# Antibody substitutions against a BrnT family toxin

The target, a BrnT family toxin from Desulfovibrionaceae: MRFEFDTNKSHANRTKHGIDFIEIQALWDDPDLLVIPAKTEDEPRFLAIGRIAGKHWSVVITFRGQAVRIISARRSRKNEVLLYEG

The starting antibody Fv: VH: QVQLVESGGGVVQPGRSLRLSCAASGFTLSNKAIHWVRQAPGKGLEWVAVMKGDGGTTDYVDSVKGRFTISRDNSKNTLYLQMNRLRAEDTAVYYCARIHGNSNYDVPISVYNGFNVWGQGTTVTVSS VL: DIQMTQSPSSLSASVGDRVTITCRASQGIGYAIGWYQQKPGKAPKRLIYAAALLSSGVPSRFSGSGSGTEFTLTISSVQPEDFVTYYCLQGYSLPYTFGGGTKVEIK

Co-folded model of the target and the binder:
């Protein structure tokens, strides 16, 4: 799977949320990765919810042809964890 | 590790009944949607039925409605497919399959993830 | 019910060929499609979900695209182990429905 992202946004995301857009790619090793639609008016966006080393992360993505563009990444909120775990 | 294992297949005459089991391990059945998918010999895949994690919401393909019933035993972490009044066209390999996510909501989680866990199947043959 | 029209029903290819398989939905389904590989005598294996997301452990030669009503699975350079059957599945609304399948055969 190919990923794209803005390098400046990746660095800012690490400062703000403790993970950059290279590190978050490990989320796609989660066989139980959950993908749901995210609200948007421009291009379709999606929320990917998964686990890395026992921690839940939520990632906003969009599709660029056959590549996945990472928009933002953060620790999952309580309702997102409930949706992922049940 | 997350696993589904089907059992209970066999050879039966038309009009008879069978009960298939789908035993889950590595996750709790009670908050997941579990589906049955079948494949007749030499044919494609056909969705058959679902039970949502709440245990009360079920749905079936029209050809089996009134004949097949899903039930669940949470203490055994096992789902059942009761198949009554079997017909020759019910001959197939039967798989159970899981969609990830909390199916207690009517959300489109299954819409995007599809079946990420499958059992290996159990064969049902309905013949004279 | 949503019908999934999968084409072709079979195709012949040589190792290294680019293979394209198409599914057309009878109504819009957004990105709610998956692609499955099935080897003889085995359970289906999810290759692609959410139209374009590659499942863990699936080789990068597989890719998916499309939205709405028209979807494709592409194998960029077919390998000997890829000469098996492929199915699309819509997960937009119950009953979920599979395409008719595509058998990829060695030329």
């Amino acid at each position: 799977m190919r990923f794209e992202f803005d390098t400046n946004k990746s660095h800012a995301n690490r400062t703000k949320h403790g993970i950059d857009f290279i590190e978050i790619q490990a989320l796609w090793d989660d066989p139980d990765l959950l993908v749901i639609p995210a609200k948007t008016e421009d291009e379709p966006r999606f929320l990917a919810i998964g686990r890395i080393a026992g921690k839940h992360w939520s990632v906003v993505i969009t599709f660029r042809g056959q590549a996945v563009r990472i928009i933002s990444a953060r620790r999952s909120r309580k309702n997102e964890v409930l949706l992922y775990e049940g | 590790q997350v696993q589904l294992v089907e059992s209970g297949g066999g050879v039966v005459q038309p009009g008879r009944s069978l009960r298939l089991s789908c035993a889950a391990s590595g996750f709790t059945l009670s908050n997941k949607a579990i589906h049955w998918v079948r494949q007749a010999p030499g044919k494609g895949l056909e969705w058959v039925a679902v039970m949502k994690g709440d245990g009360g919401t079920t749905d079936y393909v029209d050809s089996v409605k009134g004949r097949f019933t899903i039930s669940r035993d949470n203490s055994k972490n096992t789902l059942y497919l009761q198949m009554n009044r079997l017909r020759a066209e019910d001959t197939a390999v039967y798989y159970c399959a899981r969609i990830h996510g909390n199916s207690n909501y009517d959300v489109p989680i299954s819409v995007y993830n599809g079946f990420n866990v499958w059992g290996q199947g159990t064969t049902v043959t309905v013949s004279s | 019910d949503i019908q999934m029209t999968q084409s072709p029903s079979s195709l012949s290819a040589s190792v290294g060929d680019r293979v394209t398989i198409t599914c057309r939905a009878s109504q819009g389904i957004g990105y709610a499609i998956g692609w499955y590989q099935q080897k003889p005598g085995k359970a289906p294996k999810r290759l692609i979900y959410a139209a374009a997301l590659l499942s863990s452990g699936v080789p990068s030669r597989f890719s998916g695209s499309g939205s709405g009503t028209e979807f494709t699975l592409t194998i960029s350079s077919v390998q000997p182990e890829d000469f098996v059957t492929y199915y699309c599945l819509q997960g937009y609304s119950l009953p979920y429905t599979f395409g008719g399948g595509t058998k990829v055969e060695i030329k």

The site spans the target's D29–P37 stretch, a hydrophobic patch around F46 and F63, and the C-terminal residues L82–G86. Antibody residues are marked VH or VL and numbered sequentially along each chain; unmarked residues are the target's.

All structures and binding effects here are computed, not measured. Each variant is compared with the template, the best design so far.

## VH T57->I / VL A52->P

Problem. VH T57 (CDR-H2) has no steady target contact; VL A52 (CDR-L2) rests on F63. How do these substitutions rate for binding?

Solution. Strongly beneficial, by prediction; this becomes the template. VL P52 touches both F63 and Q66, while VH I57 stays uninvolved. Proline may stiffen the loop and extend its packing, though neither substitution is tested alone.

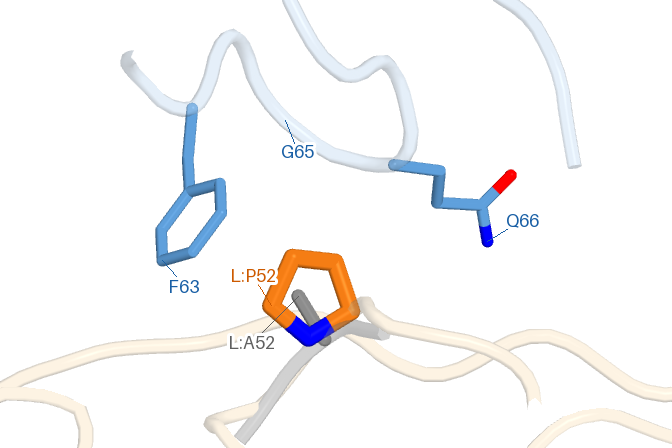
VL A52->P beside F63, G65 and Q66, with the old side chain gray, the new orange and target residues blue. Each close-up shows one of several predicted models, with close polar atoms joined by dashes; some don't hold up in repeat predictions, and the text doesn't count them.

## VL Y31->N / VL L53->R

Problem. VL Y31 (CDR-L1) lies against P44, F46 and F63, and VL L53 (CDR-L2) against V35 and F63. True or false: variant and template bind about equally.

Solution. False; predicted binding is far worse, with no reliable placement on the target. A small amide and a charged side chain probably suit this hydrophobic patch poorly.

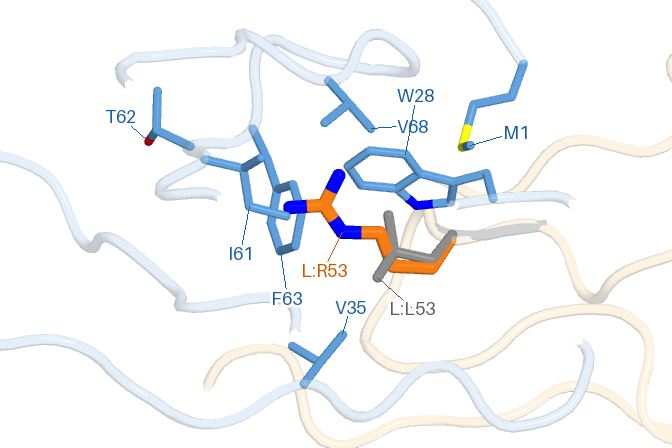
VL L53->R near V35, I61 and F63, overlaid on the template's pose.

## VH G101->A / VL S56->Y

Problem. VH G101 (CDR-H3) grazes L34, L83 and Y84. VL S56 (CDR-L2) touches D29 and P31, hydrogen-bonding to the D29 backbone. What happens to the bound state?

Solution. It is destabilised in the model. VH A101 meets L34, and VL Y56 keeps the packing but loses the hydrogen bond. The VH R98 salt bridge and VH N116 hydrogen bond to D32 also disappear, suggesting that added bulk shifts the loops.

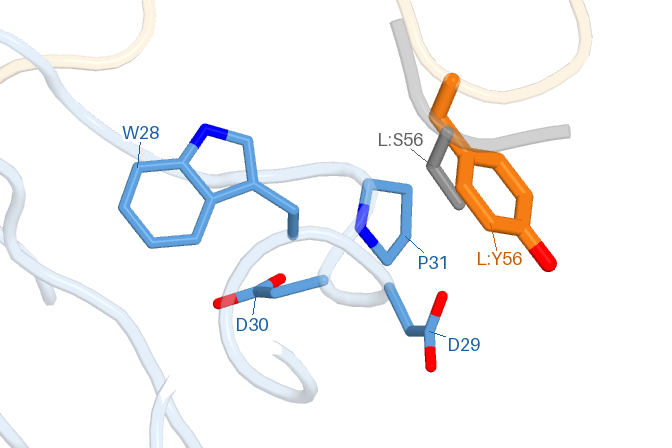
VL S56->Y beside D29, D30 and P31.

## VH I109->V / VH N116->Q

Problem. In CDR-H3, VH I109 contacts L34 and L83, and VH N116 hydrogen-bonds to D32. Should this variant bind worse than the template?

Solution. No, it is predicted to bind about the same, and the template stays. VH V109 retains only L83, while VH Q116 merely brushes P31 and L33. The lost contacts appear dispensable here.

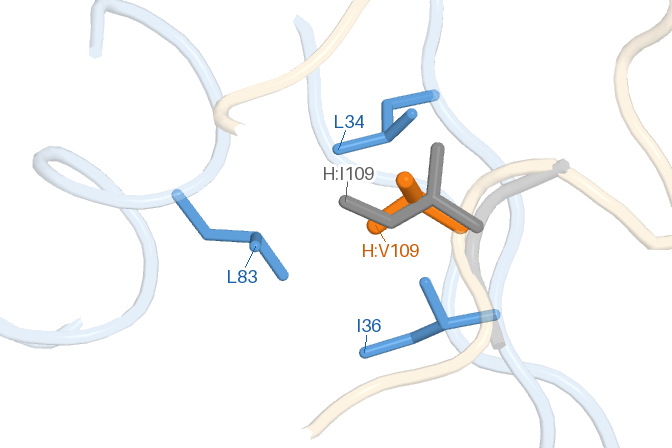
VH I109->V near L34, I36 and L83.

## VH Y112->E / VL L53->F

Problem. VH Y112 (CDR-H3) sits against P37 and F46, and VL L53 against V35 and F63. Rate the pair's effect on binding.

Solution. Very harmful, by prediction, leaving no dependable pose. Glutamate puts charge on a nonpolar surface, and phenylalanine may be too large for leucine's place; either could be responsible.

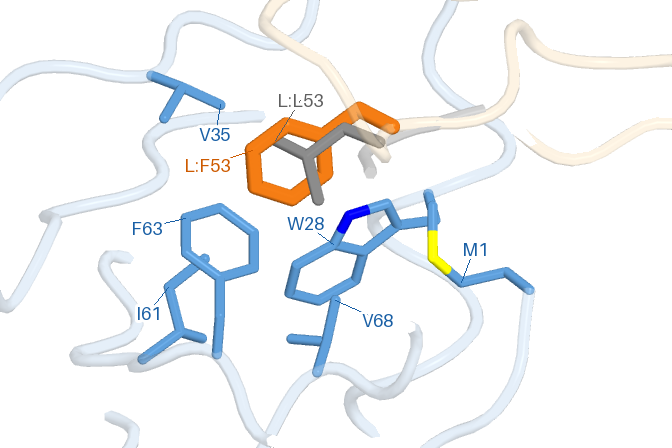
VL L53->F near V35, I61 and F63.

## VH N104->S / VH S110->Q

Problem. Neither CDR-H3 residue steadily touches the target. Is it true that variant and template bind about equally?

Solution. No; the variant is predicted to bind better and becomes the template. The new residues make no steady contact either, so the contacts leave the gain unexplained.

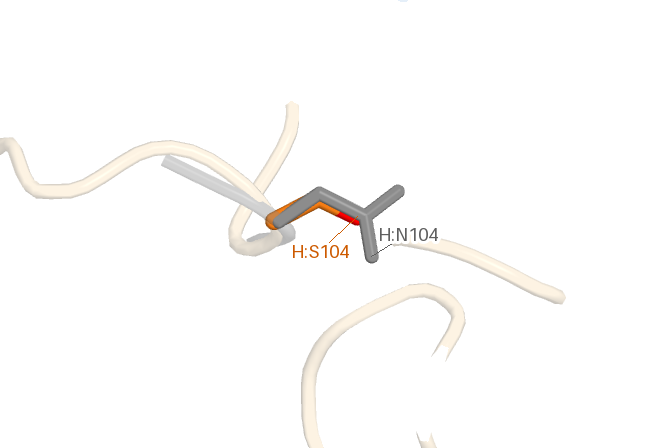
VH N104->S, with no target residue close enough to draw.

## VH V111->F / VL Y96->W

Problem. VH V111 (CDR-H3) and VL Y96 (CDR-L3) both lack steady target contacts. How does enlarging them affect the bound state?

Solution. The modelled complex is destabilised. Neither new ring engages the target; crowding within the antibody is one possible cause.

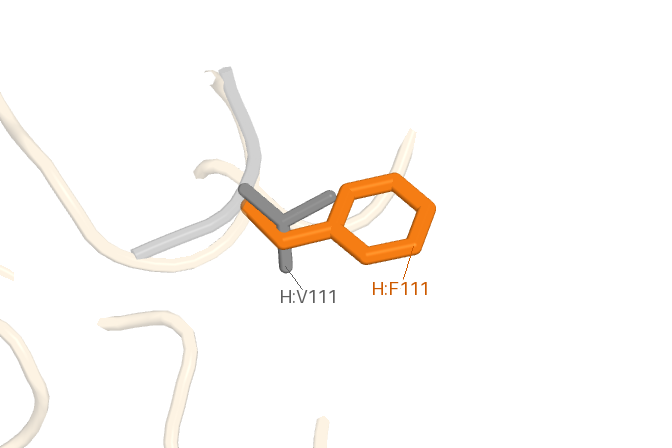
VH V111->F, with no target residue in range.

## VH V111->F / VH F115->L

Problem. Like VH V111, VH F115 in CDR-H3 has no lasting target contact. Would you expect weaker binding from this pair?

Solution. Yes, the prediction is worse. Neither replacement engages the target, yet VH V107 loses I36, VH I109 loses L34, and VH N116 loses its hydrogen bond to D32. The pair may reshape the loop.

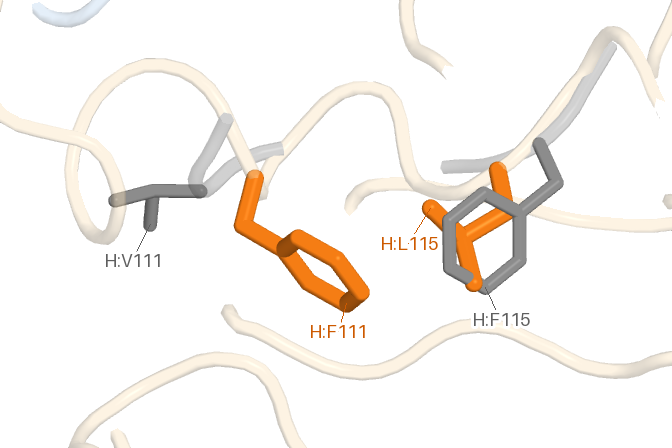
VH V111->F / VH F115->L, with no target residue near enough to show.

## VH Y105->V / VH V111->F

Problem. VH Y105 (CDR-H3) leans on L83; VH V111 has no steady partner. Beneficial, harmful or neutral?

Solution. Harmful, by prediction. VH V105 scarcely reaches L83, and VH F111 adds no contact. VH H100 also loses its packing on Y84, and VH N116 its bond to D32, hinting at a wider loop shift.

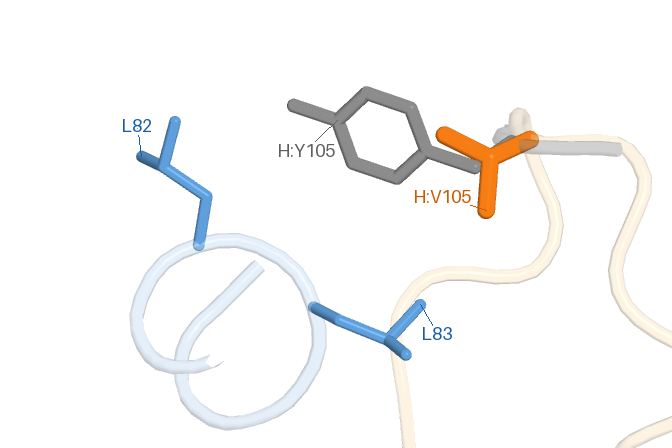
VH Y105->V beside L82 and L83.

## VH G55->E / VH V111->F

Problem. Neither VH G55 (CDR-H2) nor VH V111 steadily contacts the target. True or false: this variant binds about as well as the template.

Solution. True, as computed; the template stays. Neither new residue engages the target. VH F111 is therefore not always costly: either its earlier partners mattered or VH E55 compensates.

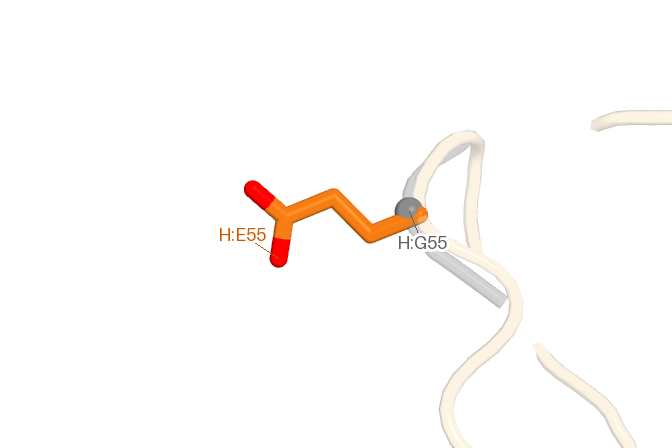
VH G55->E, with no target residue within drawing distance.

## VH R98->D / VL L53->V

Problem. VH R98 (CDR-H3) forms a salt bridge with D32, and VL L53 contacts V35 and F63. What is the impact on the bound state?

Solution. It is predicted to be greatly destabilised, with no trustworthy pose. Aspartate would repel D32, and the shorter valine may underfill the hydrophobic patch.

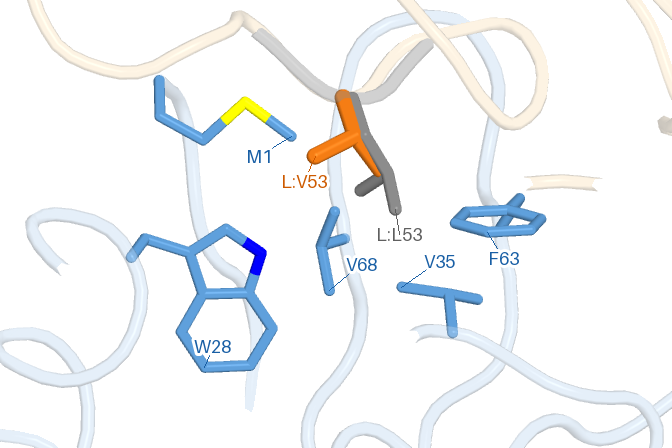
VL L53->V near V35, F63 and V68.

## VH Y105->V / VL Y92->R

Problem. VH Y105 rests on L83, while VL Y92 (CDR-L3) has no steady contact. Should the variant bind worse?

Solution. No, expected binding is about the same, and the template stays. VH V105 again only grazes L83, and VL R92 finds no partner. The VH Y105 ring seems inessential, unless the arginine offsets its loss.

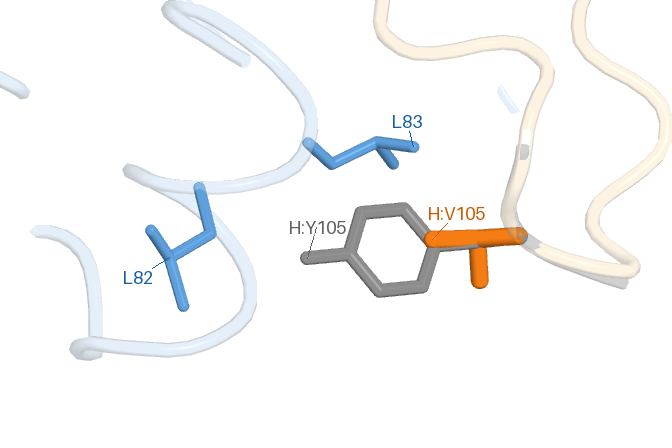
VH Y105->V next to L82 and L83.

## VH R98->M / VL L53->P

Problem. VH R98 pairs with D32, and VL L53 nestles against V35 and F63. How does this modification rate?

Solution. Very harmful, by prediction; the antibody finds no convincing placement. Methionine is long but cannot form a salt bridge, and a proline following VL P52 may distort CDR-L2.

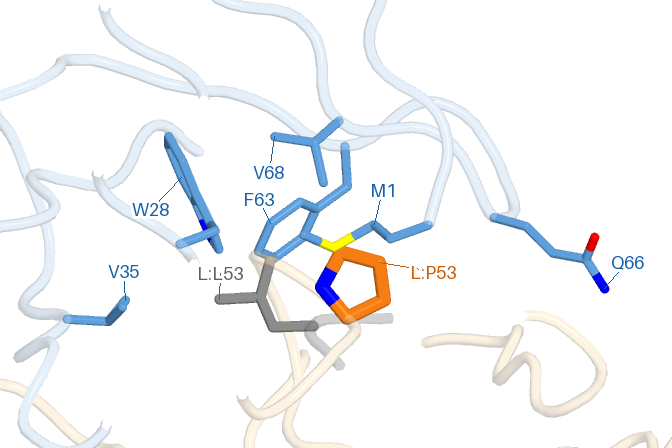
VL L53->P near V35, F63 and Q66, overlaid on the template's pose.

## VH R98->G / VH N116->H

Problem. VH R98 makes the D32 salt bridge; VH N116 hydrogen-bonds to D32 and the P31 backbone. True or false: binding stays about equal.

Solution. False; it is predicted to be far worse. VH G98 has no steady contact and VH H116 only skims P31 and D32, though VL Y49 now packs against V35. Since the variant with VH Q116 holds up, losing the arginine is the likelier cause.

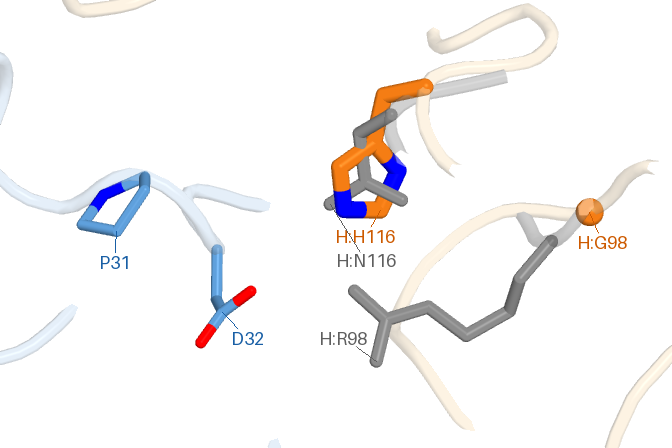
VH R98->G / VH N116->H beside P31 and D32.

## VH N113->R / VL Y49->R

Problem. VH N113 (CDR-H3) touches L34 and V35 and hydrogen-bonds to the V35 backbone. Framework residue VL Y49 brushes W28, L33 and V35. How does the bound state respond?

Solution. The model shows severe destabilisation and no reliable pose. Long, charged arginines probably fit badly against this nonpolar stretch, and the backbone hydrogen bond may be lost.

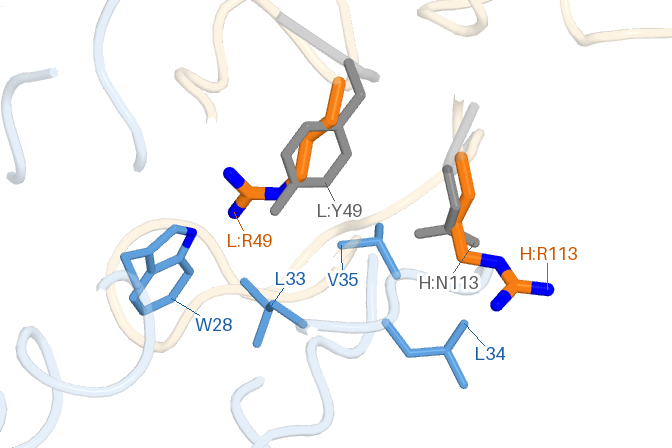
VH N113->R / VL Y49->R near W28, L33, L34 and V35, overlaid on the template's pose.

## VL G30->D / VL L94->D

Problem. Neither VL G30 (CDR-L1) nor VL L94 (CDR-L3) holds a steady target contact. Should this variant bind worse?

Solution. No, it is predicted to bind better and becomes the template. Neither aspartate steadily touches the target, so direct contacts do not explain the gain.

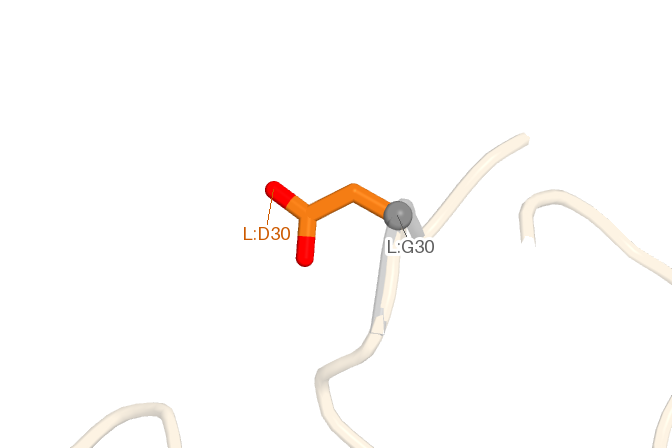
VL G30->D, with no target residue close enough to draw.

## What this target wants

The best design overall: VH: QVQLVESGGGVVQPGRSLRLSCAASGFTLSNKAIHWVRQAPGKGLEWVAVMKGDGGITDYVDSVKGRFTISRDNSKNTLYLQMNRLRAEDTAVYYCARIHGNSSYDVPIQVYNGFNVWGQGTTVTVSS VL: DIQMTQSPSSLSASVGDRVTITCRASQGIDYAIGWYQQKPGKAPKRLIYAAPLLSSGVPSRFSGSGSGTEFTLTISSVQPEDFVTYYCLQGYSDPYTFGGGTKVEIK

It carries VH T57->I / VH N104->S / VH S110->Q and VL G30->D / VL A52->P / VL L94->D. Its interface is modelled with confidence, and its predicted binding is far better than the starting design's.

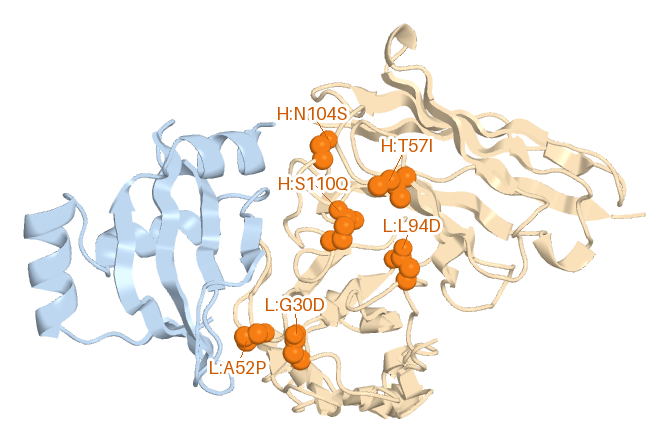
The whole final complex, with the target pale blue, the antibody pale orange and side chains that differ from the start as orange spheres.

The predictions favor a positive charge at VH R98 facing D32, and compact polar residues at VH N113 and VL S56 for backbone hydrogen bonds. VH H100 and VH N102 also bond to the target backbone but are never varied. On the hydrophobic surface, the models favor aromatic rings at VL Y31 and VH Y112, proline at VL position 52, and leucine at VL position 53, which finally contacts V35, I61, F63 and V68. Because substitutions always come in pairs, these individual preferences are inferences.

VH positions 105, 109 and 116 appear more forgiving, and positions outside the contact surface can still help. The predictions argue against removing the D32 salt bridge, putting charge against the hydrophobic patch, replacing VL L53, or adding bulk at VH G101 and VL S56 together.